The starting design was a 122-residue nanobody directed at a DUF1488 domain-containing protein from Gammaproteobacteria.

Target sequence: MNQAILFNDDLHFNKQHDAWSFTGQVSGQKITIYFHSMQLKQLAEIDNYTKYDLEEITELWLEKNEPEDNEIHIEMR

Starting sequence: EVQLVESGGGLVQPGGSLRLSCAASGFSFSFYRMSWVRQAPGKGLEWVADIDGLNGTTYYVDSVKGRFTISRDNAKKSLYLQMNSLRAEDTAVYYCARELLVVGIPDESDHRGQGTLVTVSS

Modelled complex:
Amino acid sequence: MNQAILFNDDLHFNKQHDAWSFTGQVSGQKITIYFHSMQLKQLAEIDNYTKYDLEEITELWLEKNEPEDNEIHIEMR
Amino acid sequence: EVQLVESGGGLVQPGGSLRLSCAASGFSFSFYRMSWVRQAPGKGLEWVADIDGLNGTTYYVDSVKGRFTISRDNAKKSLYLQMNSLRAEDTAVYYCARELLVVGIPDESDHRGQGTLVTVSS
Repeated sequence: MNQAILFNDDLHFNKQHDAWSFTGQVSGQKITIYFHSMQLKQLAEIDNYTKYDLEEITELWLEKNEPEDNEIHIEMR
Repeated sequence: EVQLVESGGGLVQPGGSLRLSCAASGFSFSFYRMSWVRQAPGKGLEWVADIDGLNGTTYYVDSVKGRFTISRDNAKKSLYLQMNSLRAEDTAVYYCARELLVVGIPDESDHRGQGTLVTVSS
């Protein structure tokens, strides 16, 4: 089930998951996205270019994968 | 919008040298592993070298080790390939590429430039 996602503007570092995180909606369901990346974890802030890249990566991930428990965990190597 | 613009290609004799450059814009350059890929006439794409954005770790295909050096300048958003001891089999269009390496997505370059032609010939 490939559905369009509408991203919220709430990118922040989530200390509990040790990851940058944001949310979006798929068919009215709130989905939380976590990005697991050593490169991202070392940043104090994320610029707009990177923010839009994370959204694009999430869209690509959803073409091949499905959320579990309304969460998306993206691991970048 | 992501843009990658290669330059520095040309005609060179065997044993010669060329330095390729790639100007990047529209993304956080330092975040991405960057690569050079090439396509010889009538052949598929061949990965040549890549370089990590954070620690600068490099990898090379065996056929170019000791002859080619990949480097980057994150402040200038530029990627380079120094090519020494060139051989006829290095003749190809060389592309600067941004690598997307994500678990659950096939490993592929998600953006490439227009390419720059390198011809090694007498």

The binder's CDR1 and CDR2 lay against target helices, with its Phe31 on target Leu40 and its Tyr32 hydrogen-bonded to target Asp53. CDR3 paired backbone to backbone with target Glu75 and Arg77, and also covered the target helix bearing Ile57, Leu60 and Trp61. Residues are numbered sequentially along each chain, not by an antibody scheme. All structures and binding effects described here were computed, not measured. Each trial was compared with the parent sequence, the best design up to that point.

## Trial 1: F31I

With F31I, the modelled complex seemed more tightly bound. In CDR1, phenylalanine had rested on target Leu40; isoleucine kept that contact and added target Gln39, while binder Val102 reached target Ile57. A branched aliphatic side chain may have fitted this surface better than a flat ring. The mutation was carried forward.

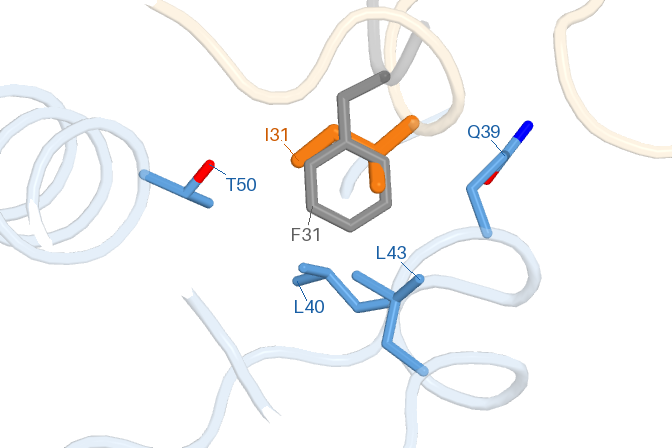
F31I beside target Gln39 and Leu40, with the old side chain in gray, the new in orange and target residues in blue. The close-ups each come from a single predicted structure, whose polar contacts are dashed; the text goes by what most predictions agree on, which may be fewer bonds.

## Trial 2: S30N

S30N was predicted to make no real difference. This CDR1 serine only grazed target Gln39, and asparagine merely brushed target Gln39 and Leu43, apparently finding no firm partner for its amide. Serine stayed.

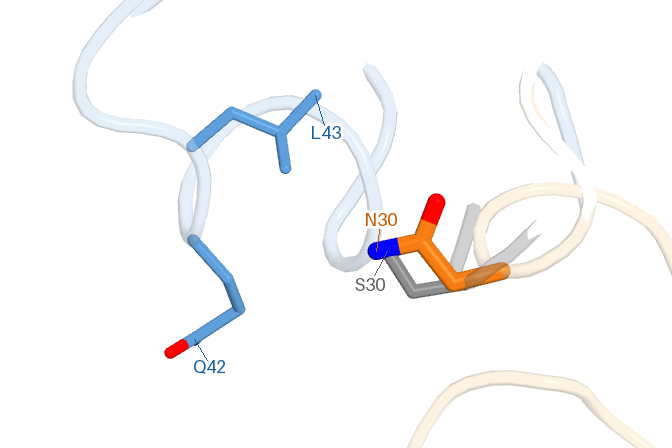
S30N near target Gln42 and Leu43.

## Trial 3: R33T and L54T

The computed effect of R33T with L54T, judged against the parent sequence, was an improvement. Binder position 33 remained at the fringe of target Arg77, but removing its positive charge may have eased repulsion. In CDR2, Leu54 had lain against target Met38 and Gln42, whereas the smaller, polar threonine met target Gln39. Binder Tyr32 lost its hydrogen bond to target Asp53. Both mutations were kept, though neither could be credited alone.

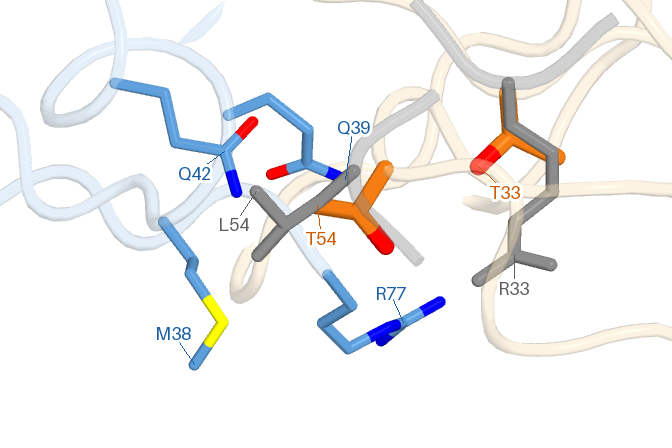
L54T and R33T with target Met38, Gln39, Gln42 and Arg77.

## Trial 4: V103K

The V103K mutation seemed to help predicted binding. In CDR3, valine had contacted target Glu75 and Arg77; lysine kept only the packing and backbone hydrogen bond with Glu75. A positive charge plausibly suited this acidic neighbour, although no salt bridge appeared. Binder Gly53 gained a backbone hydrogen bond to target Gln42 and binder Tyr32 reached target Ile57, while binder Asp107 lost its salt bridge to target Arg77. Lysine entered the parent sequence.

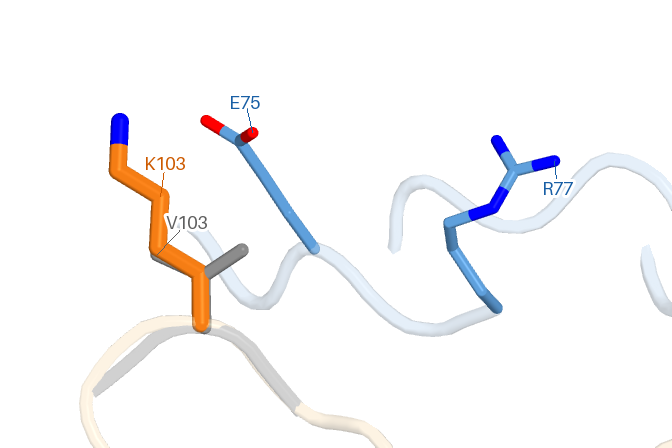
V103K beside target Glu75 and Arg77.

## Trial 5: Y32F and I105V

Together, Y32F and I105V were expected to leave the nanobody binding less tightly. Without its hydroxyl, the CDR1 ring still met target Asp53 and Met76 but left Ile57. The shorter valine in CDR3 remained on target Leu60 and Trp61, perhaps covering them less fully. Binder Ser28 also lost both its hydrogen bonds to the target. Either mutation could have been responsible, and both were dropped.

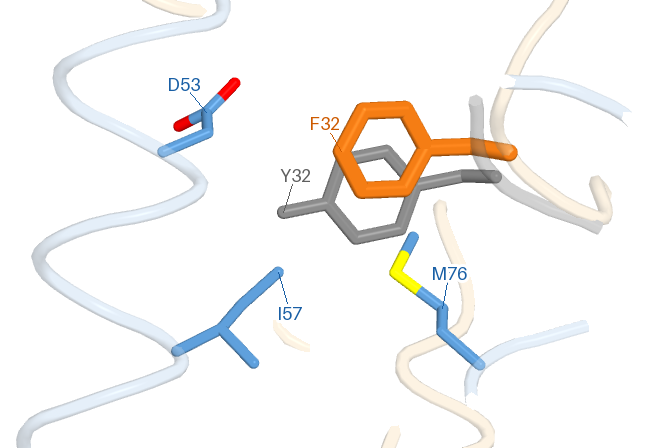
Y32F with target Asp53, Ile57 and Met76.

## Trial 6: Y32F and V102L

With Y32F and V102L, predicted engagement of the target waned sharply. This time the ring lost target Met76, while leucine in CDR3 added target Ile57 to valine's contact with Met76. Further along, binder Gly104 lost its backbone hydrogen bond to target Asn65, and binder Ile105 left target Leu60. Extra bulk may have displaced the loop, but the two effects could not be separated. Neither mutation was retained.

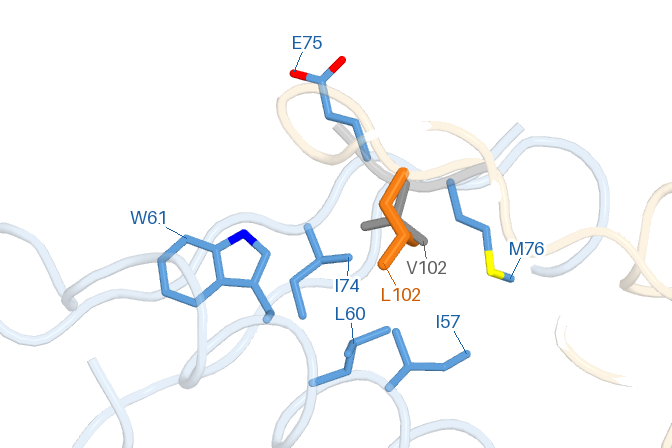
V102L among target Ile57, Leu60, Trp61 and Met76.

## Trial 7: S28N

With S28N, the modelled complex seemed more loosely bound. In CDR1, serine had hydrogen-bonded to target Thr50 and made a backbone hydrogen bond to target Asp53. Asparagine lost both and only skimmed target Leu43 and Thr50, suggesting that it was too large for so close an approach. The parent sequence stood.

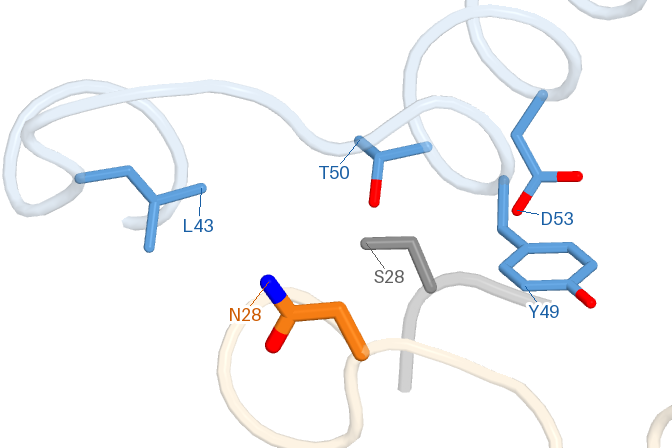
S28N near target Leu43, Thr50 and Asp53.

## Trial 8: S30V

In the predictions, S30V was probably neutral. Valine settled on target Leu43, which serine had scarcely reached, while binder Gly53 lost its hydrogen bond to target Gln42. The new hydrophobic contact brought no evident net benefit, and the mutation was not adopted.

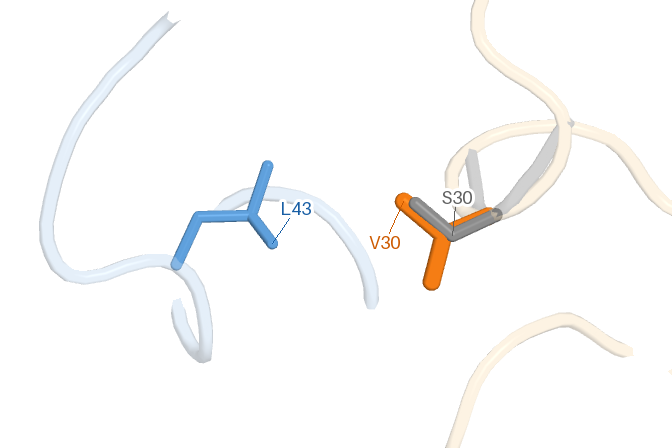
S30V beside target Leu43.

## Trial 9: I31F and T57D

The computed effect of I31F with T57D was a large reduction in binding. The restored phenylalanine spread from isoleucine's partner, target Leu40, onto target Leu54, Ile57 and Met76, while binder Tyr32 lost target Ile57 and binder Ser28 its backbone bond to target Asp53. CDR2 position 57 had no stable target contact before or after. Crowding by the ring would agree with trial 1, but the added negative charge could also have contributed. Both mutations were discarded.

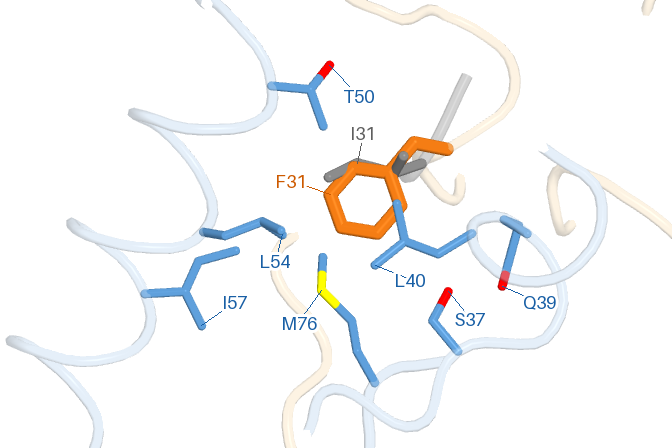
I31F among target Leu40, Leu54, Ile57 and Met76.

## Trial 10: I31V and G53T

Combining I31V and G53T seemed to hurt predicted binding badly. Valine, one carbon smaller than isoleucine, still touched target Leu40. In CDR2, threonine exchanged glycine's backbone hydrogen bond to target Gln42 for packing against target Gln39. That bond had vanished without net cost in trial 8, so poorer filling by valine or loop strain from threonine seemed likelier causes, though neither was isolated. The pair was rejected.

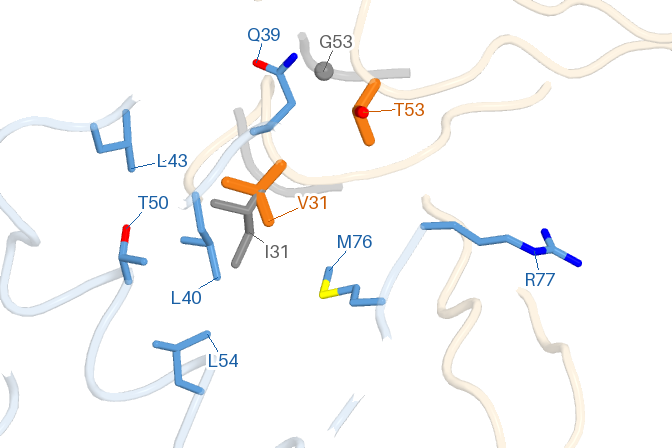
I31V and G53T with target Gln39, Leu40 and neighbouring residues.

## Trial 11: Y32N

Y32N was expected to leave the nanobody binding far less tightly. Tyrosine had spanned target Asp53, Ile57 and Met76, whereas asparagine made only glancing contact with target Gln39. The short amide presumably could not replace a ring bridging helix and strand, even with a new salt bridge between binder Arg98 and target Asp53. Tyrosine was retained.

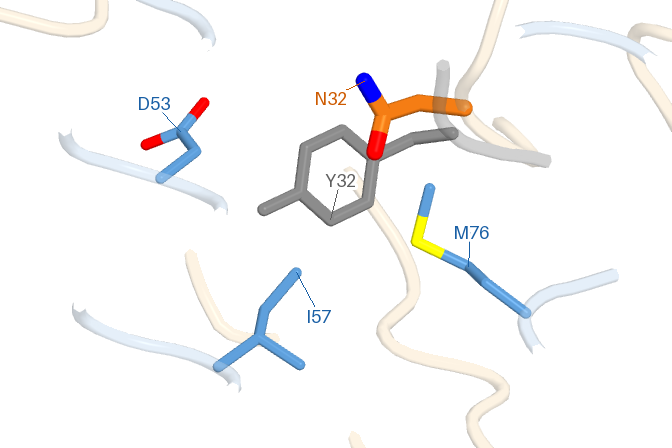
Y32N with target Asp53, Ile57 and Met76.

## Trial 12: L101Q

Modelled engagement of the target by the L101Q variant weakened. Glutamine preserved this CDR3 leucine's backbone pairing and packing with target Arg77, and even added a hydrogen bond to it, although binder Gly53 lost its bond to target Gln42. The new bond may not have repaid the cost of stripping water from an amide. The mutation was dropped.

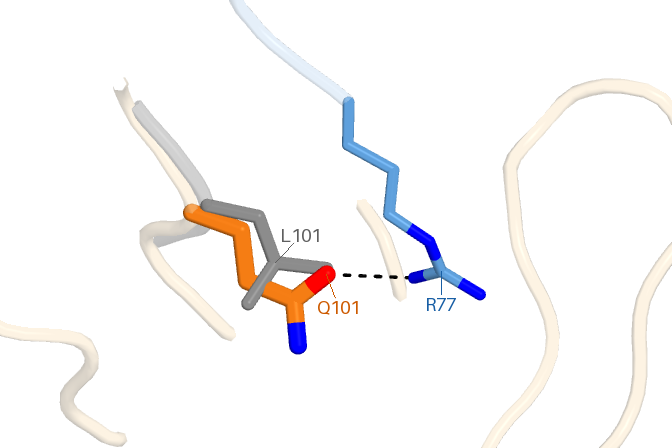
L101Q beside target Arg77.

## Trial 13: L101M

With L101M, the computed complex seemed less tightly bound. Methionine reproduced leucine's contacts with target Arg77, and the bond from binder Gly53 to target Gln42 again disappeared. These contacts did not readily explain the decline. Since polar and nonpolar unbranched replacements both fell short, leucine's branched shape may have mattered, and it was kept.

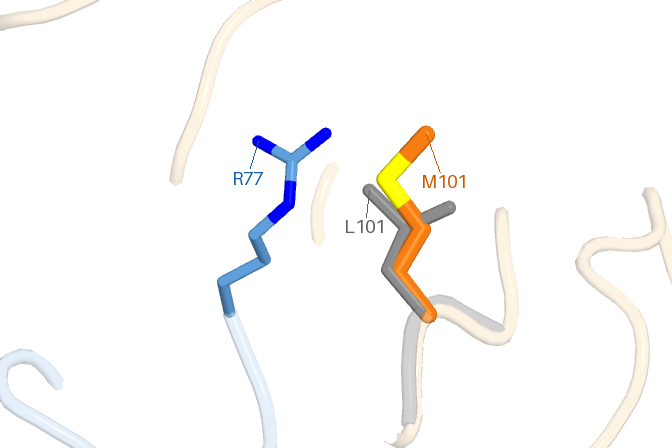
L101M beside target Arg77.

## Trial 14: I31P

I31P was predicted to be a severe impairment. Isoleucine had rested against target Leu40, but the proline variant could not be placed reliably on the target, so its contacts were unknown. Proline restricts the backbone and lacks an amide hydrogen, which may have distorted CDR1. Isoleucine stayed.

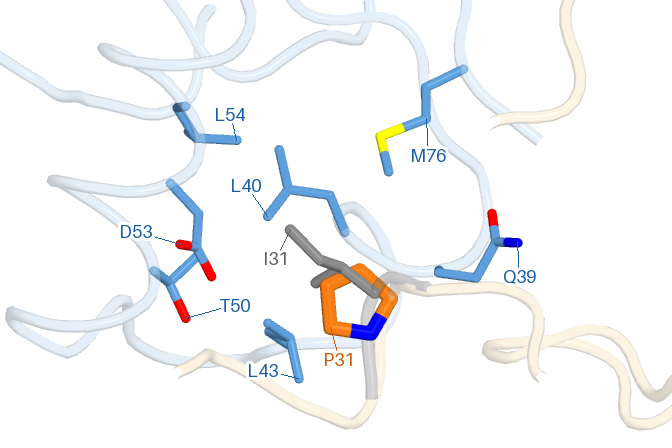
I31P, laid onto the earlier design's pose, near target Gln39, Leu40 and Thr50.

## Trial 15: I105F

Against the parent sequence, the predicted effect of I105F was a steep reduction in binding. Phenylalanine kept isoleucine's contacts with target Leu60 and Trp61 and added Lys64, but adjacent binder Gly104 lost its backbone hydrogen bond to target Asn65. The larger ring may have pushed CDR3 out of position. It was not carried forward.

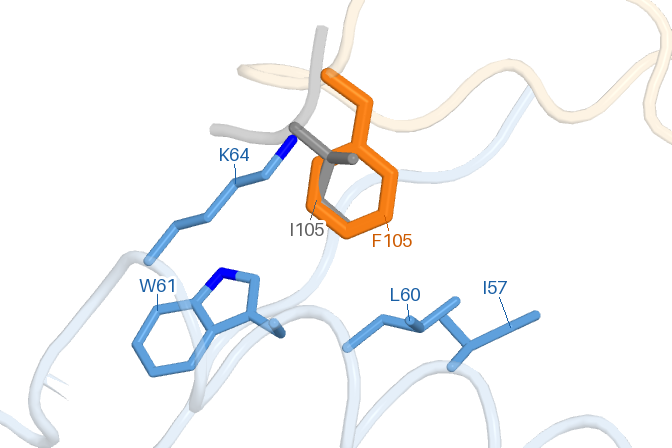
I105F against target Leu60, Trp61 and Lys64.

## Trial 16: S28G

The S28G mutation seemed to help modelled binding. Glycine gave up serine's packing and hydrogen bond with target Thr50 but kept the backbone bond to target Asp53. The contacts alone did not explain the gain; alongside S28N, it suggested that small size or backbone freedom let CDR1 settle more comfortably. Glycine was adopted.

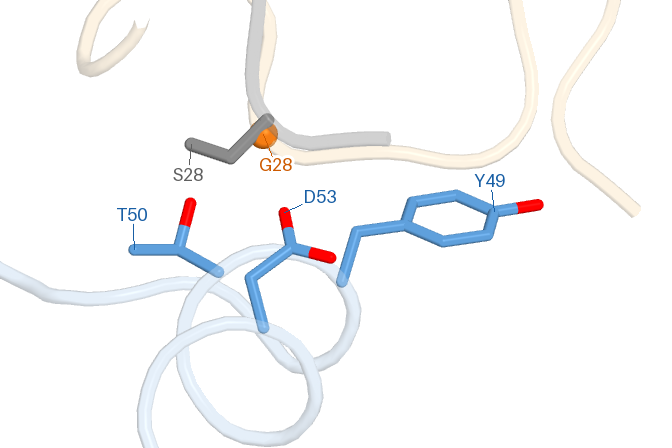
S28G near target Tyr49, Thr50 and Asp53.

## The resulting design

The best design carried S28G, F31I, R33T, L54T and V103K. It was predicted to bind far better than the starting design, with a confidently modelled interface.

Final sequence: EVQLVESGGGLVQPGGSLRLSCAASGFGFSIYTMSWVRQAPGKGLEWVADIDGTNGTTYYVDSVKGRFTISRDNAKKSLYLQMNSLRAEDTAVYYCARELLVKGIPDESDHRGQGTLVTVSS

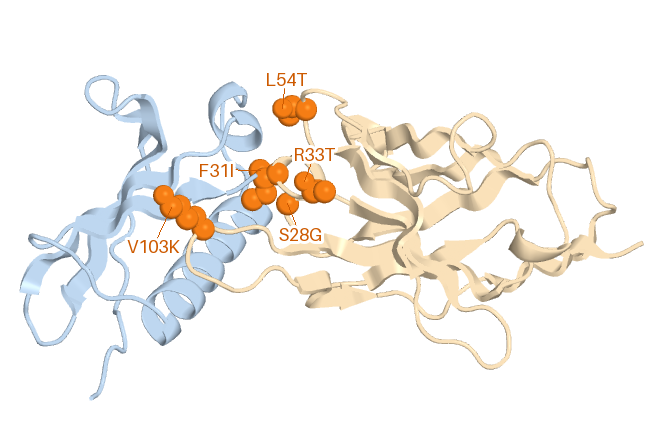
The final complex, with the target in pale blue, the binder in pale orange and side chains that differ from the start as orange spheres.

In the binder's CDR1, the predictions favored glycine at 28 beside target Asp53, isoleucine at 31 against target Leu40, Thr50 and Met76, and tyrosine at 32 across target Asp53, Ile57 and Met76. Threonines at binder positions 33 and 54 were favored as a pair, the first ultimately hydrogen-bonding to the backbone of target Arg77 and the second resting on target Gln39. Binder position 30 tolerated both replacements tried.

In CDR3, they favored Leu101 and Lys103 paired with the backbone of target Arg77 and Glu75, valine at 102 on target Ile57 and Met76, glycine at 104 bonded to target Asn65, and isoleucine at 105 on target Leu60 and Trp61. They disfavored asparagine at binder positions 28 and 32, proline at 31, phenylalanine at 31 or 105, and glutamine or methionine at 101. Overall, the predictions rewarded compact side chains that preserved the backbone hydrogen bonds, while extra contacts alone were no assurance of improvement.